Designing a minibinder against a Micrococcus acyl-CoA thioesterase

The target is an acyl-CoA thioesterase from Micrococcus, a type of enzyme that hydrolyzes acyl-CoA thioesters.

Target sequence: MSTAHDPAPFETELQLRWSDQDAYGHVNNGRLVTLAEEARVRALAEWADPFTPGSGALVVRTLHLEYLRPVHYAPALTARVWVSRIGTTSFVLQHALIQDGAVAVTAEALMVHLTADMSATAPLSPTLREAFEAVHRPGVSAAQNL

The site combines strand residues, including R61, R85, S90, V112 and L114, with two loop stretches, G87 to T89 and M118 to P123. The binder is a helical protein of 88 residues.

Starting design: SEEEKKLLEEMLEVLEEMLEAVKNGAEPSVLLGYEFRMDDIEFEAEEYPEVHKLFLKSHAVMSAREEKEVQAKKLREAIEEVKELLAQ

A model of the two together, with the target as the first chain:
């Protein structure tokens, strides 16, 4: 993990549908938000099982997207996801949606860990923190590192 | 330093507002908002060890699920610690 630079991000291929396109052949921006969410959910499931009963909830507090290039039905859209910040009860997920070798969309999600009843913040467990450290690229944002 | 003072003043403001909300029986969703505002300070507070130590103590008090009277007492104690450091 060391000299290959930062840890490799989570990577997954996202499925596009013809009907997600507008009249000009561009995938709808709202659909891209959903695709970023899918990538985020897959990454979290891969790194840790955040849905263990009684462990609390991981929720999005803020989400910022940049639509840099139009996304087309083809070629395949690939997502990369990593952690850019690990706080006491929060962490930041970066997303890059890549098509034809170029980043088309970036997303930054401020995630918060809450108690199971969602009434308060709760510290990231040691297990979850360790999982995020393994994919941690401190200060590396998708939008600023294009 | 001026940056440390600014951060401590921000922490104090959030803590004092939360104390008043707790005393007035605010709903959990209102209290959670103060926790989010404190959480926003964490990145900068990490740069200053004494501020960061107080941040961690204060945040733990704010997120604790305790009786209102117990939480209000602990919030007052956290406020006094911040004021003491700010006065240095």
């Amino acid at each position: 993990m060391s000299t290959a630079h930062d840890p490799a991000p989570f990577e997954t291929e996202l499925q596009l549908r013809w009907s997600d396109q507008d009249a000009y052949g561009h995938v709808n921006n709202g659909r891209l938000v959903t695709l970023a969410e899918e990538a985020r959910v897959r990454a979290l499931a891969e790194w840790a099982d955040p849905f263990t009963p009684g462990s609390g909830a991981l929720v999005v507090r803020t989400l910022h997207l940049e639509y840099l290039r139009p996304v087309h039905y083809a070629p395949a859209l690939t997502a990369r996801v990593w952690v850019s910040r690990i706080g006491t009860t929060s962490f930041v997920l970066q997303h890059a949606l890549i098509q034809d070798g170029a980043v088309a969309v970036t997303a930054e999600a401020l995630m918060v860990h809450l108690t199971a009843d969602m009434s308060a913040t709760a510290p990231l467990s040691p297990t979850l923190r360790e999982a995020f450290e393994a994919v941690h690229r401190p200060g590396v944002s998708a939008a600023q590192n294009l | 330093s001026e940056e440390e003072k600014k951060l401590l003043e921000e922490m104090l403001e959030v803590l004092e507002e939360m104390l008043e909300a707790v005393k007035n029986g605010a709903e959990p969703s209102v209290l959670l908002g103060y926790e989010f505002r404190m959480d926003d300070i964490e990145f900068e507070a990490e740069e200053y060890p004494e501020v960061h130590k107080l941040f961690l103590k204060s945040h733990a008090v704010m997120s604790a699920r305790e009786e209102k009277e117990v939480q209000a007492k602990k919030l007052r104690e956290a406020i006094e610690e911040v004021k003491e450091l700010l006065a240095q």

The binder faces the site mainly through helix 2, which carries positions 28 to 46, with helix 3 and a loop alongside. All structures and binding outcomes here are computed predictions, not laboratory measurements. Each step mutates the baseline, meaning the best design so far, and is compared with it.

Step 1. The binder receives F43->I and S63->F. F43 on helix 2 packs against target R85, while S63 on helix 3 only grazes target A120 and T121. The result is a predicted gain, and both mutations enter the baseline. I43 keeps the R85 contact, F63 rests on target T89 and P123, and binder H59 now also reaches target T88. The aromatic ring plausibly covers surface that serine is too small to reach, though either mutation could contribute.

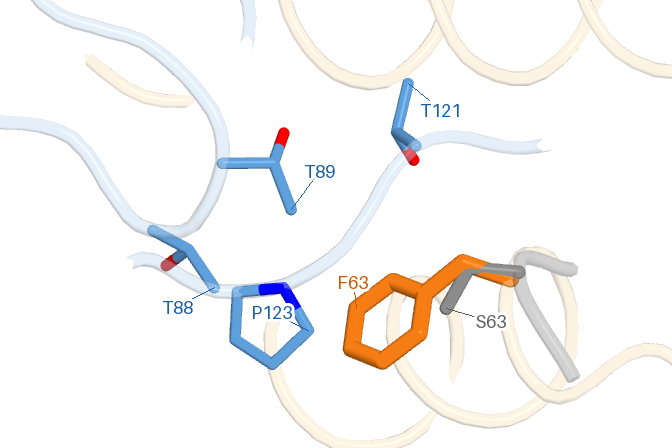
S63->F beside target T88, T89, T121 and P123, with the old side chain gray, the new one orange and target residues blue. Throughout, dashed lines are the polar contacts of just the one model drawn; the discussion ignores those that don't recur across predictions.

Step 2. E35->V and E42->Q alter two glutamates on helix 2. E35 packs on target A120 and T121 and hydrogen bonds to T121, including its backbone. E42 forms a salt bridge with target R85, packs on G87 and T88, and hydrogen bonds to T88, again including the backbone. A large predicted loss follows, with no reliable placement of the binder. Valine has no side-chain hydrogen bonds to offer and glutamine lacks the charge, so both anchors are probably weakened.

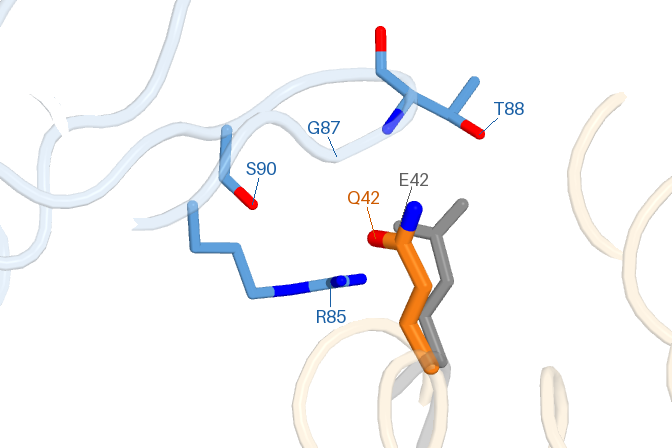
E42->Q laid onto the baseline pose, near target R85, G87, T88 and S90.

Step 3. Y48->F changes a binder loop residue with no consistent target contact, and F63->S removes the ring lying on target T89 and P123. The predicted loss is large. F48 also stays off the target, and S63 merely brushes target A120 and T121. Binder F36, I43 and L56 pick up contacts, but the D39 hydrogen bond to target S90, the E42 bridge to R85 and the H59 contact with T88 disappear. The missing ring is the likelier cause, although an indirect effect of F48 remains possible.

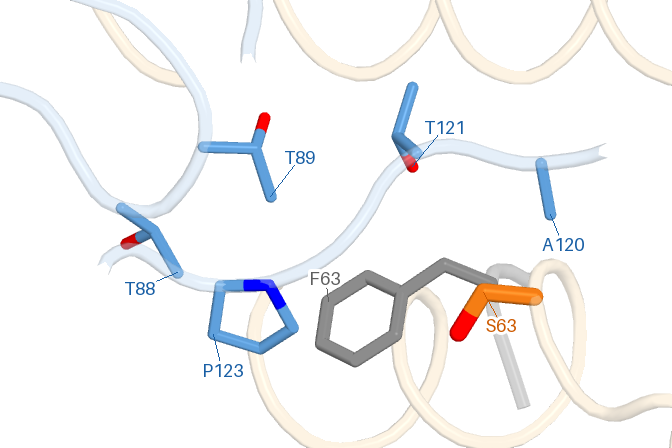
F63->S near target T88, T89, A120, T121 and P123.

Step 4. E42->P replaces the glutamate linking target R85 and T88, and F63->L replaces the ring on target T89 and P123. Together they give a large predicted loss and an uncertain binding position. Proline removes the carboxylate and may distort helix 2, so little can be concluded about leucine at 63.

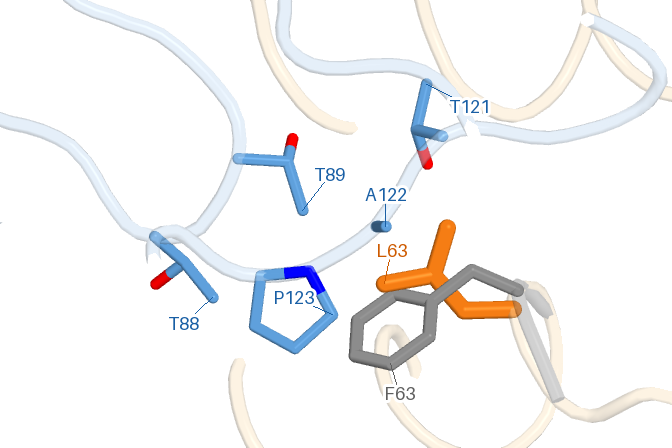
F63->L on the baseline pose, beside target T89, T121 and P123.

Step 5. E42->K comes with R65->L. E42 pairs with target R85, while R65, in a binder loop, hydrogen bonds to the backbone of target S119 and packs on A120. This step is a large predicted loss, and no dependable complex emerges. Lysine would put positive charge beside R85, and leucine cannot supply the arginine's hydrogen bond.

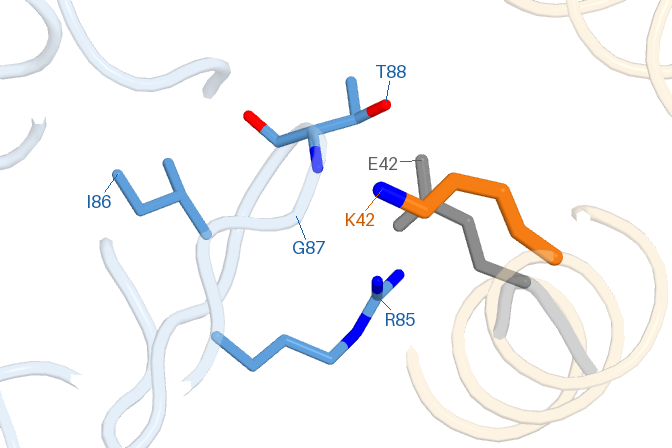
E42->K overlaid on the baseline pose, with target R85, I86, G87 and T88.

Step 6. L32->A and D39->N both fall on helix 2, where L32 packs on target L114, A120 and T121 and D39 hydrogen bonds to target S90. The pair brings a large predicted loss, leaving the binder's placement unresolved. Alanine likely gives up nonpolar coverage, and neutral asparagine may accept a hydrogen bond less well than aspartate.

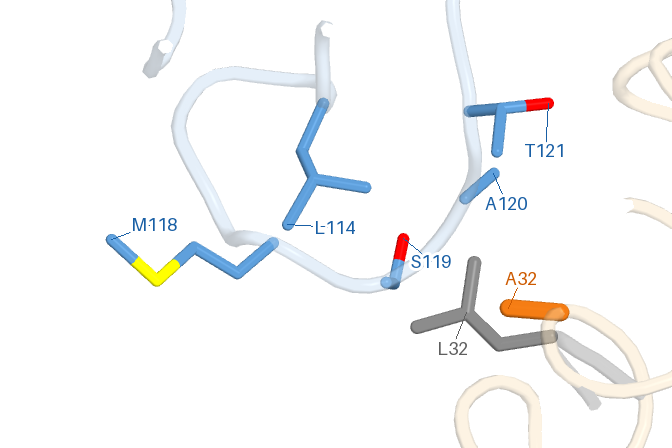
L32->A placed on the baseline pose, facing target L114, A120 and T121.

Step 7. The mutations are F36->D and D39->S. F36 packs on target R61, V112 and T121, with its backbone hydrogen bonded to R61, and D39 bonds to target S90. Predicted binding suffers a large loss, with no trustworthy pose. Aspartate would bring a charge against nonpolar V112, and serine may be too short for the S90 bond.

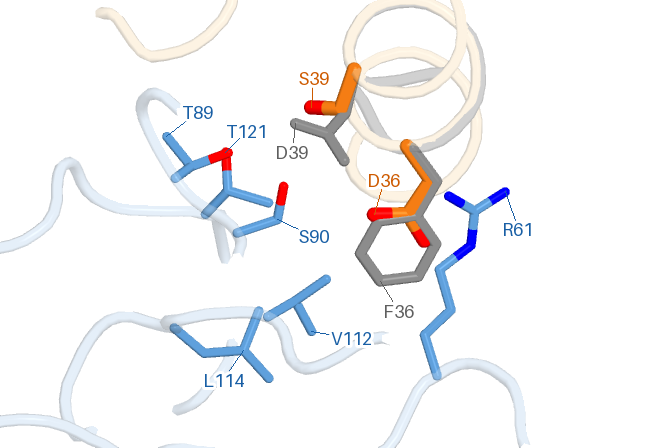
F36->D and D39->S on the baseline pose, among target R61, T89, S90, V112 and T121.

Step 8. F36->W enlarges the ring that sits on target R61, V112 and T121, and E46->Y replaces a second salt-bridge partner of target R85. Here too the predicted loss is large and the docking uncertain. Tryptophan may not fit where phenylalanine does, but the loss of charge at 46 could matter as much.

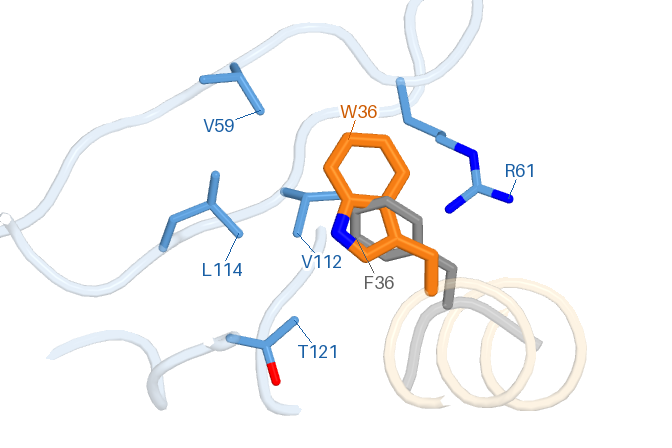
F36->W with target V59, R61, V112, L114 and T121.

Step 9. E42->K is now paired with F63->L, changing the binder's contacts with target R85 and T88 and with target T89 and P123. The outcome is a large predicted loss without a settled pose. Repulsion between lysine and R85 would fit both this result and step 5, though leucine may also cover P123 less well.

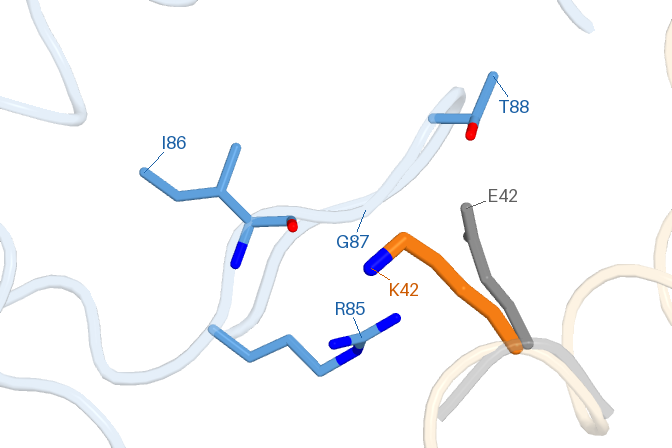
E42->K superimposed on the baseline pose, beside target R85, G87 and T88.

Step 10. E35->R and E42->L replace the glutamates that hydrogen bond to target T121 and T88, respectively. They produce a large predicted loss, and the binder finds no convincing position. Arginine is a hydrogen-bond donor and leucine is nonpolar, so neither is likely to stand in for a carboxylate acceptor.

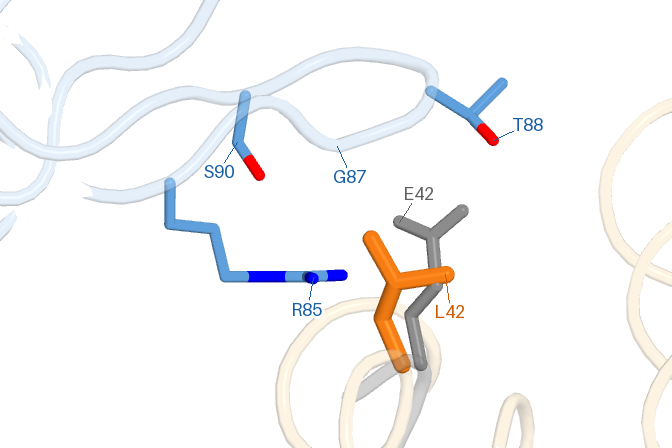
E42->L modelled on the baseline pose, near target R85, G87, T88 and S90.

Step 11. E35->P changes the partner of target A120 and T121, while I43->F restores the starting residue against target R85. A large predicted loss results, with the complex poorly defined. Since the starting design docks with F43, the proline is the stronger suspect: it removes the T121 hydrogen bonds and may bend helix 2.

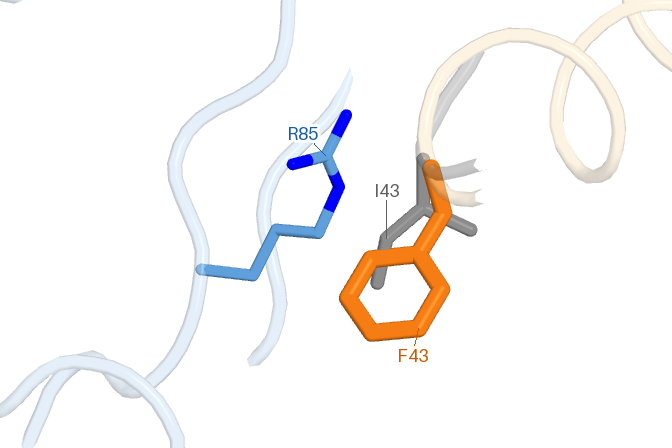
I43->F laid onto the baseline pose, next to target R85.

Step 12. D39->N and E42->T neutralize neighboring acids, one bonded to target S90 and the other to target R85 and T88. The prediction is a large loss, with no clear binding mode. Both replacements are polar, which suggests that polarity alone is not enough at one or both positions.

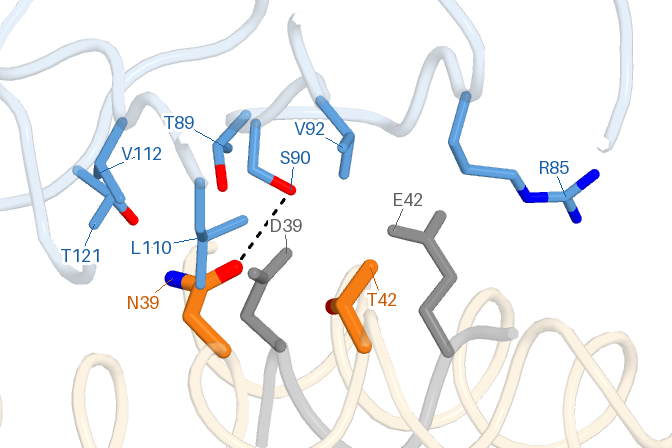
D39->N and E42->T with target R85, T89, S90, V112 and T121.

Step 13. The same acids, partners of target S90 and of target R85 and T88, become D39->A and E42->R. This also comes out as a large predicted loss with an unreliable pose. Alanine cannot hydrogen bond to S90 through its side chain, and the new arginine probably repels R85.

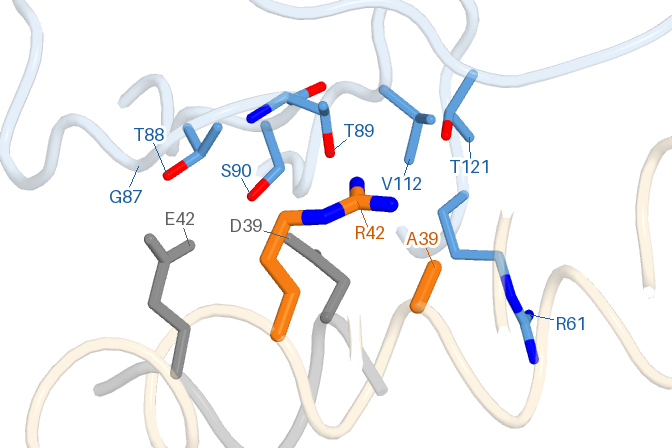
E42->R and D39->A near target G87, T88, T89 and S90.

Step 14. L32->Y and E35->D sit a helical turn apart. L32 covers target L114, A120 and T121, and E35 hydrogen bonds to T121. The variant shows a large predicted loss and cannot be placed with confidence. Aspartate keeps the charge but may fall short of T121, while tyrosine may crowd the target loop.

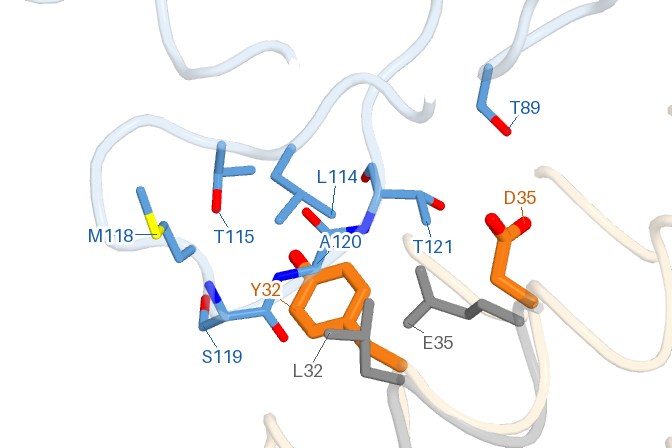
L32->Y and E35->D on the baseline pose, against target L114, S119, A120 and T121.

Step 15. D39->E lengthens the acid bonded to target S90, and I43->F enlarges the residue packed on target R85. The predicted loss is again large, though a pose survives. E39 bonds to target T89 in place of S90, F43 spreads over target R85, I86 and G87, and binder E42 loses its bridge to R85. Either larger side chain could be disturbing that pairing, and the wider packing apparently does not compensate.

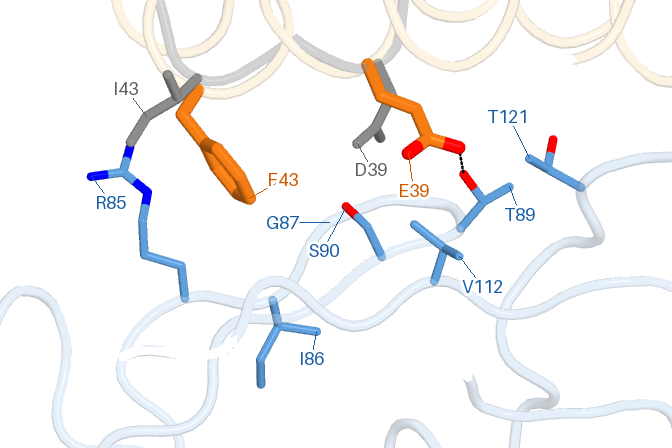
D39->E and I43->F beside target R85, I86, G87, T89 and S90.

Step 16. E42->L, at the contact with target R85 and T88, is combined with H59->N on helix 3, where histidine packs on target T88 and T89. The combination yields a large predicted loss and no credible pose. As in step 10, leucine cannot make the glutamate's polar bonds, which could explain the result regardless of position 59.

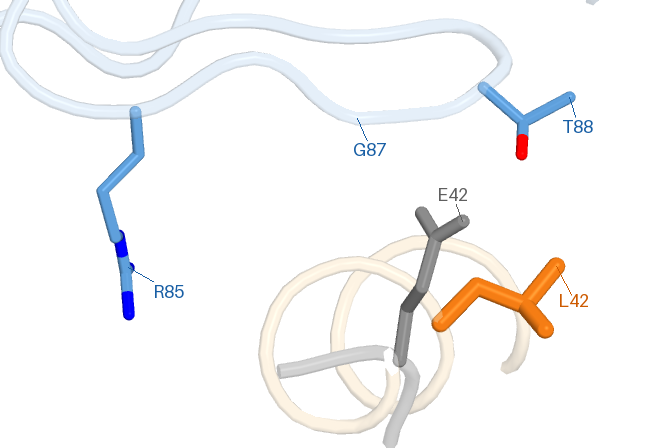
E42->L with target R85, G87 and T88.

Step 17. E35->N and D40->Q turn two helix 2 acids into amides. E35 bonds to target T121, and D40 forms a salt bridge with target R61. A large loss is predicted, with the binder's position in doubt. Asparagine is shorter than glutamate as well as neutral, and glutamine cannot balance the charge of R61.

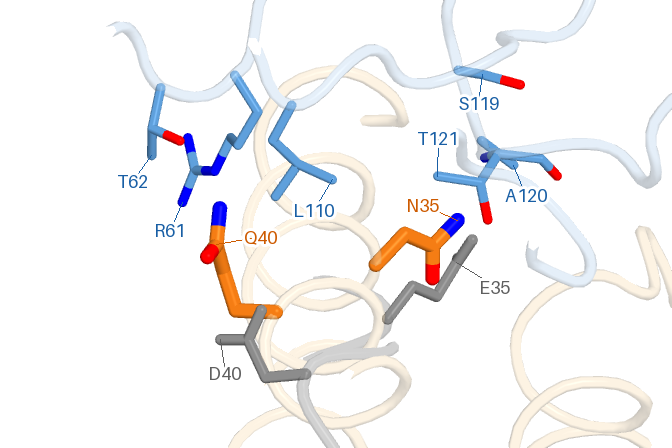
E35->N and D40->Q near target R61, S119, A120 and T121.

Step 18. P28->N changes a helix 2 residue packed on target S119, and H59->Q replaces the histidine on target T88 and T89. This is a predicted gain, and both mutations join the baseline. N28 still packs on S119, Q59 makes only glancing contact with the two threonines, and binder L56 now packs on T88. Helix 3 may settle slightly differently, but the contacts do not clearly explain the gain or assign it to either mutation.

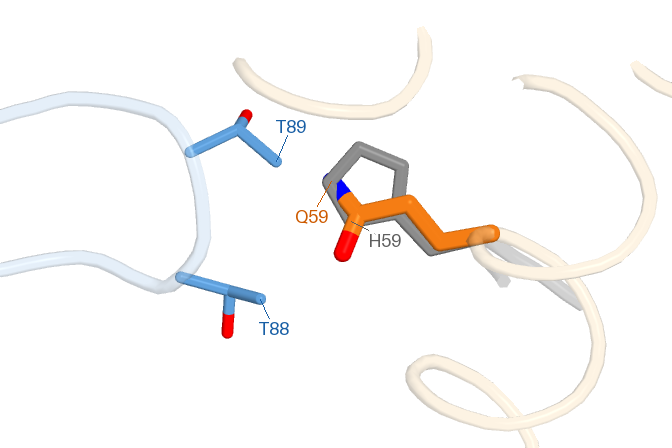
H59->Q beside target T88 and T89.

The best design is the one from step 18, carrying P28->N, F43->I, H59->Q and S63->F. Its modelled interface is confident, and it represents a large predicted gain over the start.

Final design: SEEEKKLLEEMLEVLEEMLEAVKNGAENSVLLGYEFRMDDIEIEAEEYPEVHKLFLKSQAVMFAREEKEVQAKKLREAIEEVKELLAQ

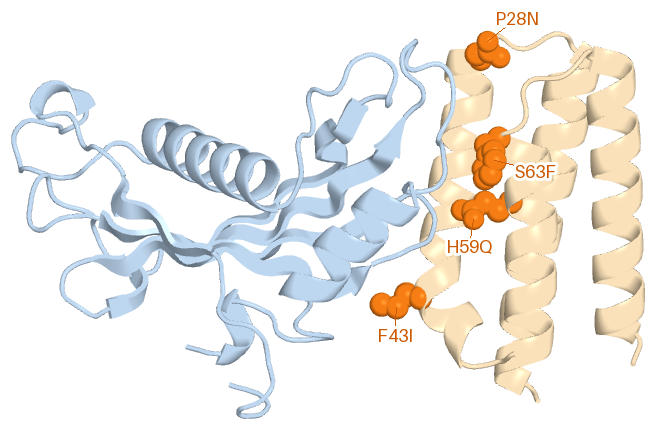
The final complex, with the target pale blue, the binder pale orange and the side chains that differ from the start shown as orange spheres.

For this target, the predictions favor a helix with acidic side chains at well-defined positions. Binder E42 bridges target R85 and hydrogen bonds to T88, E35 bonds to T121, D39 to T89 and S90, D40 pairs with R61, and E46 adds to the R85 pairing. The case is strongest for E42, E35 and D39, where varied replacements all accompany large predicted losses. Every step changes two residues, however, so individual roles remain inferences.

Around these acids, the predictions favor nonpolar side chains of matched size: binder L32 on target A120, F36 on R61, V112 and T121, I43 on R85, and F63 on T89, T121 and P123. Binder L56 on target T88 and R65 at the S119 backbone complete the edge, and positions 28 and 59 accept the amides N and Q together. The predictions argue against neutralizing or reversing the acids, changing their length at 35 or 39, putting proline in the middle of helix 2, resizing L32 or F36, or shrinking F63.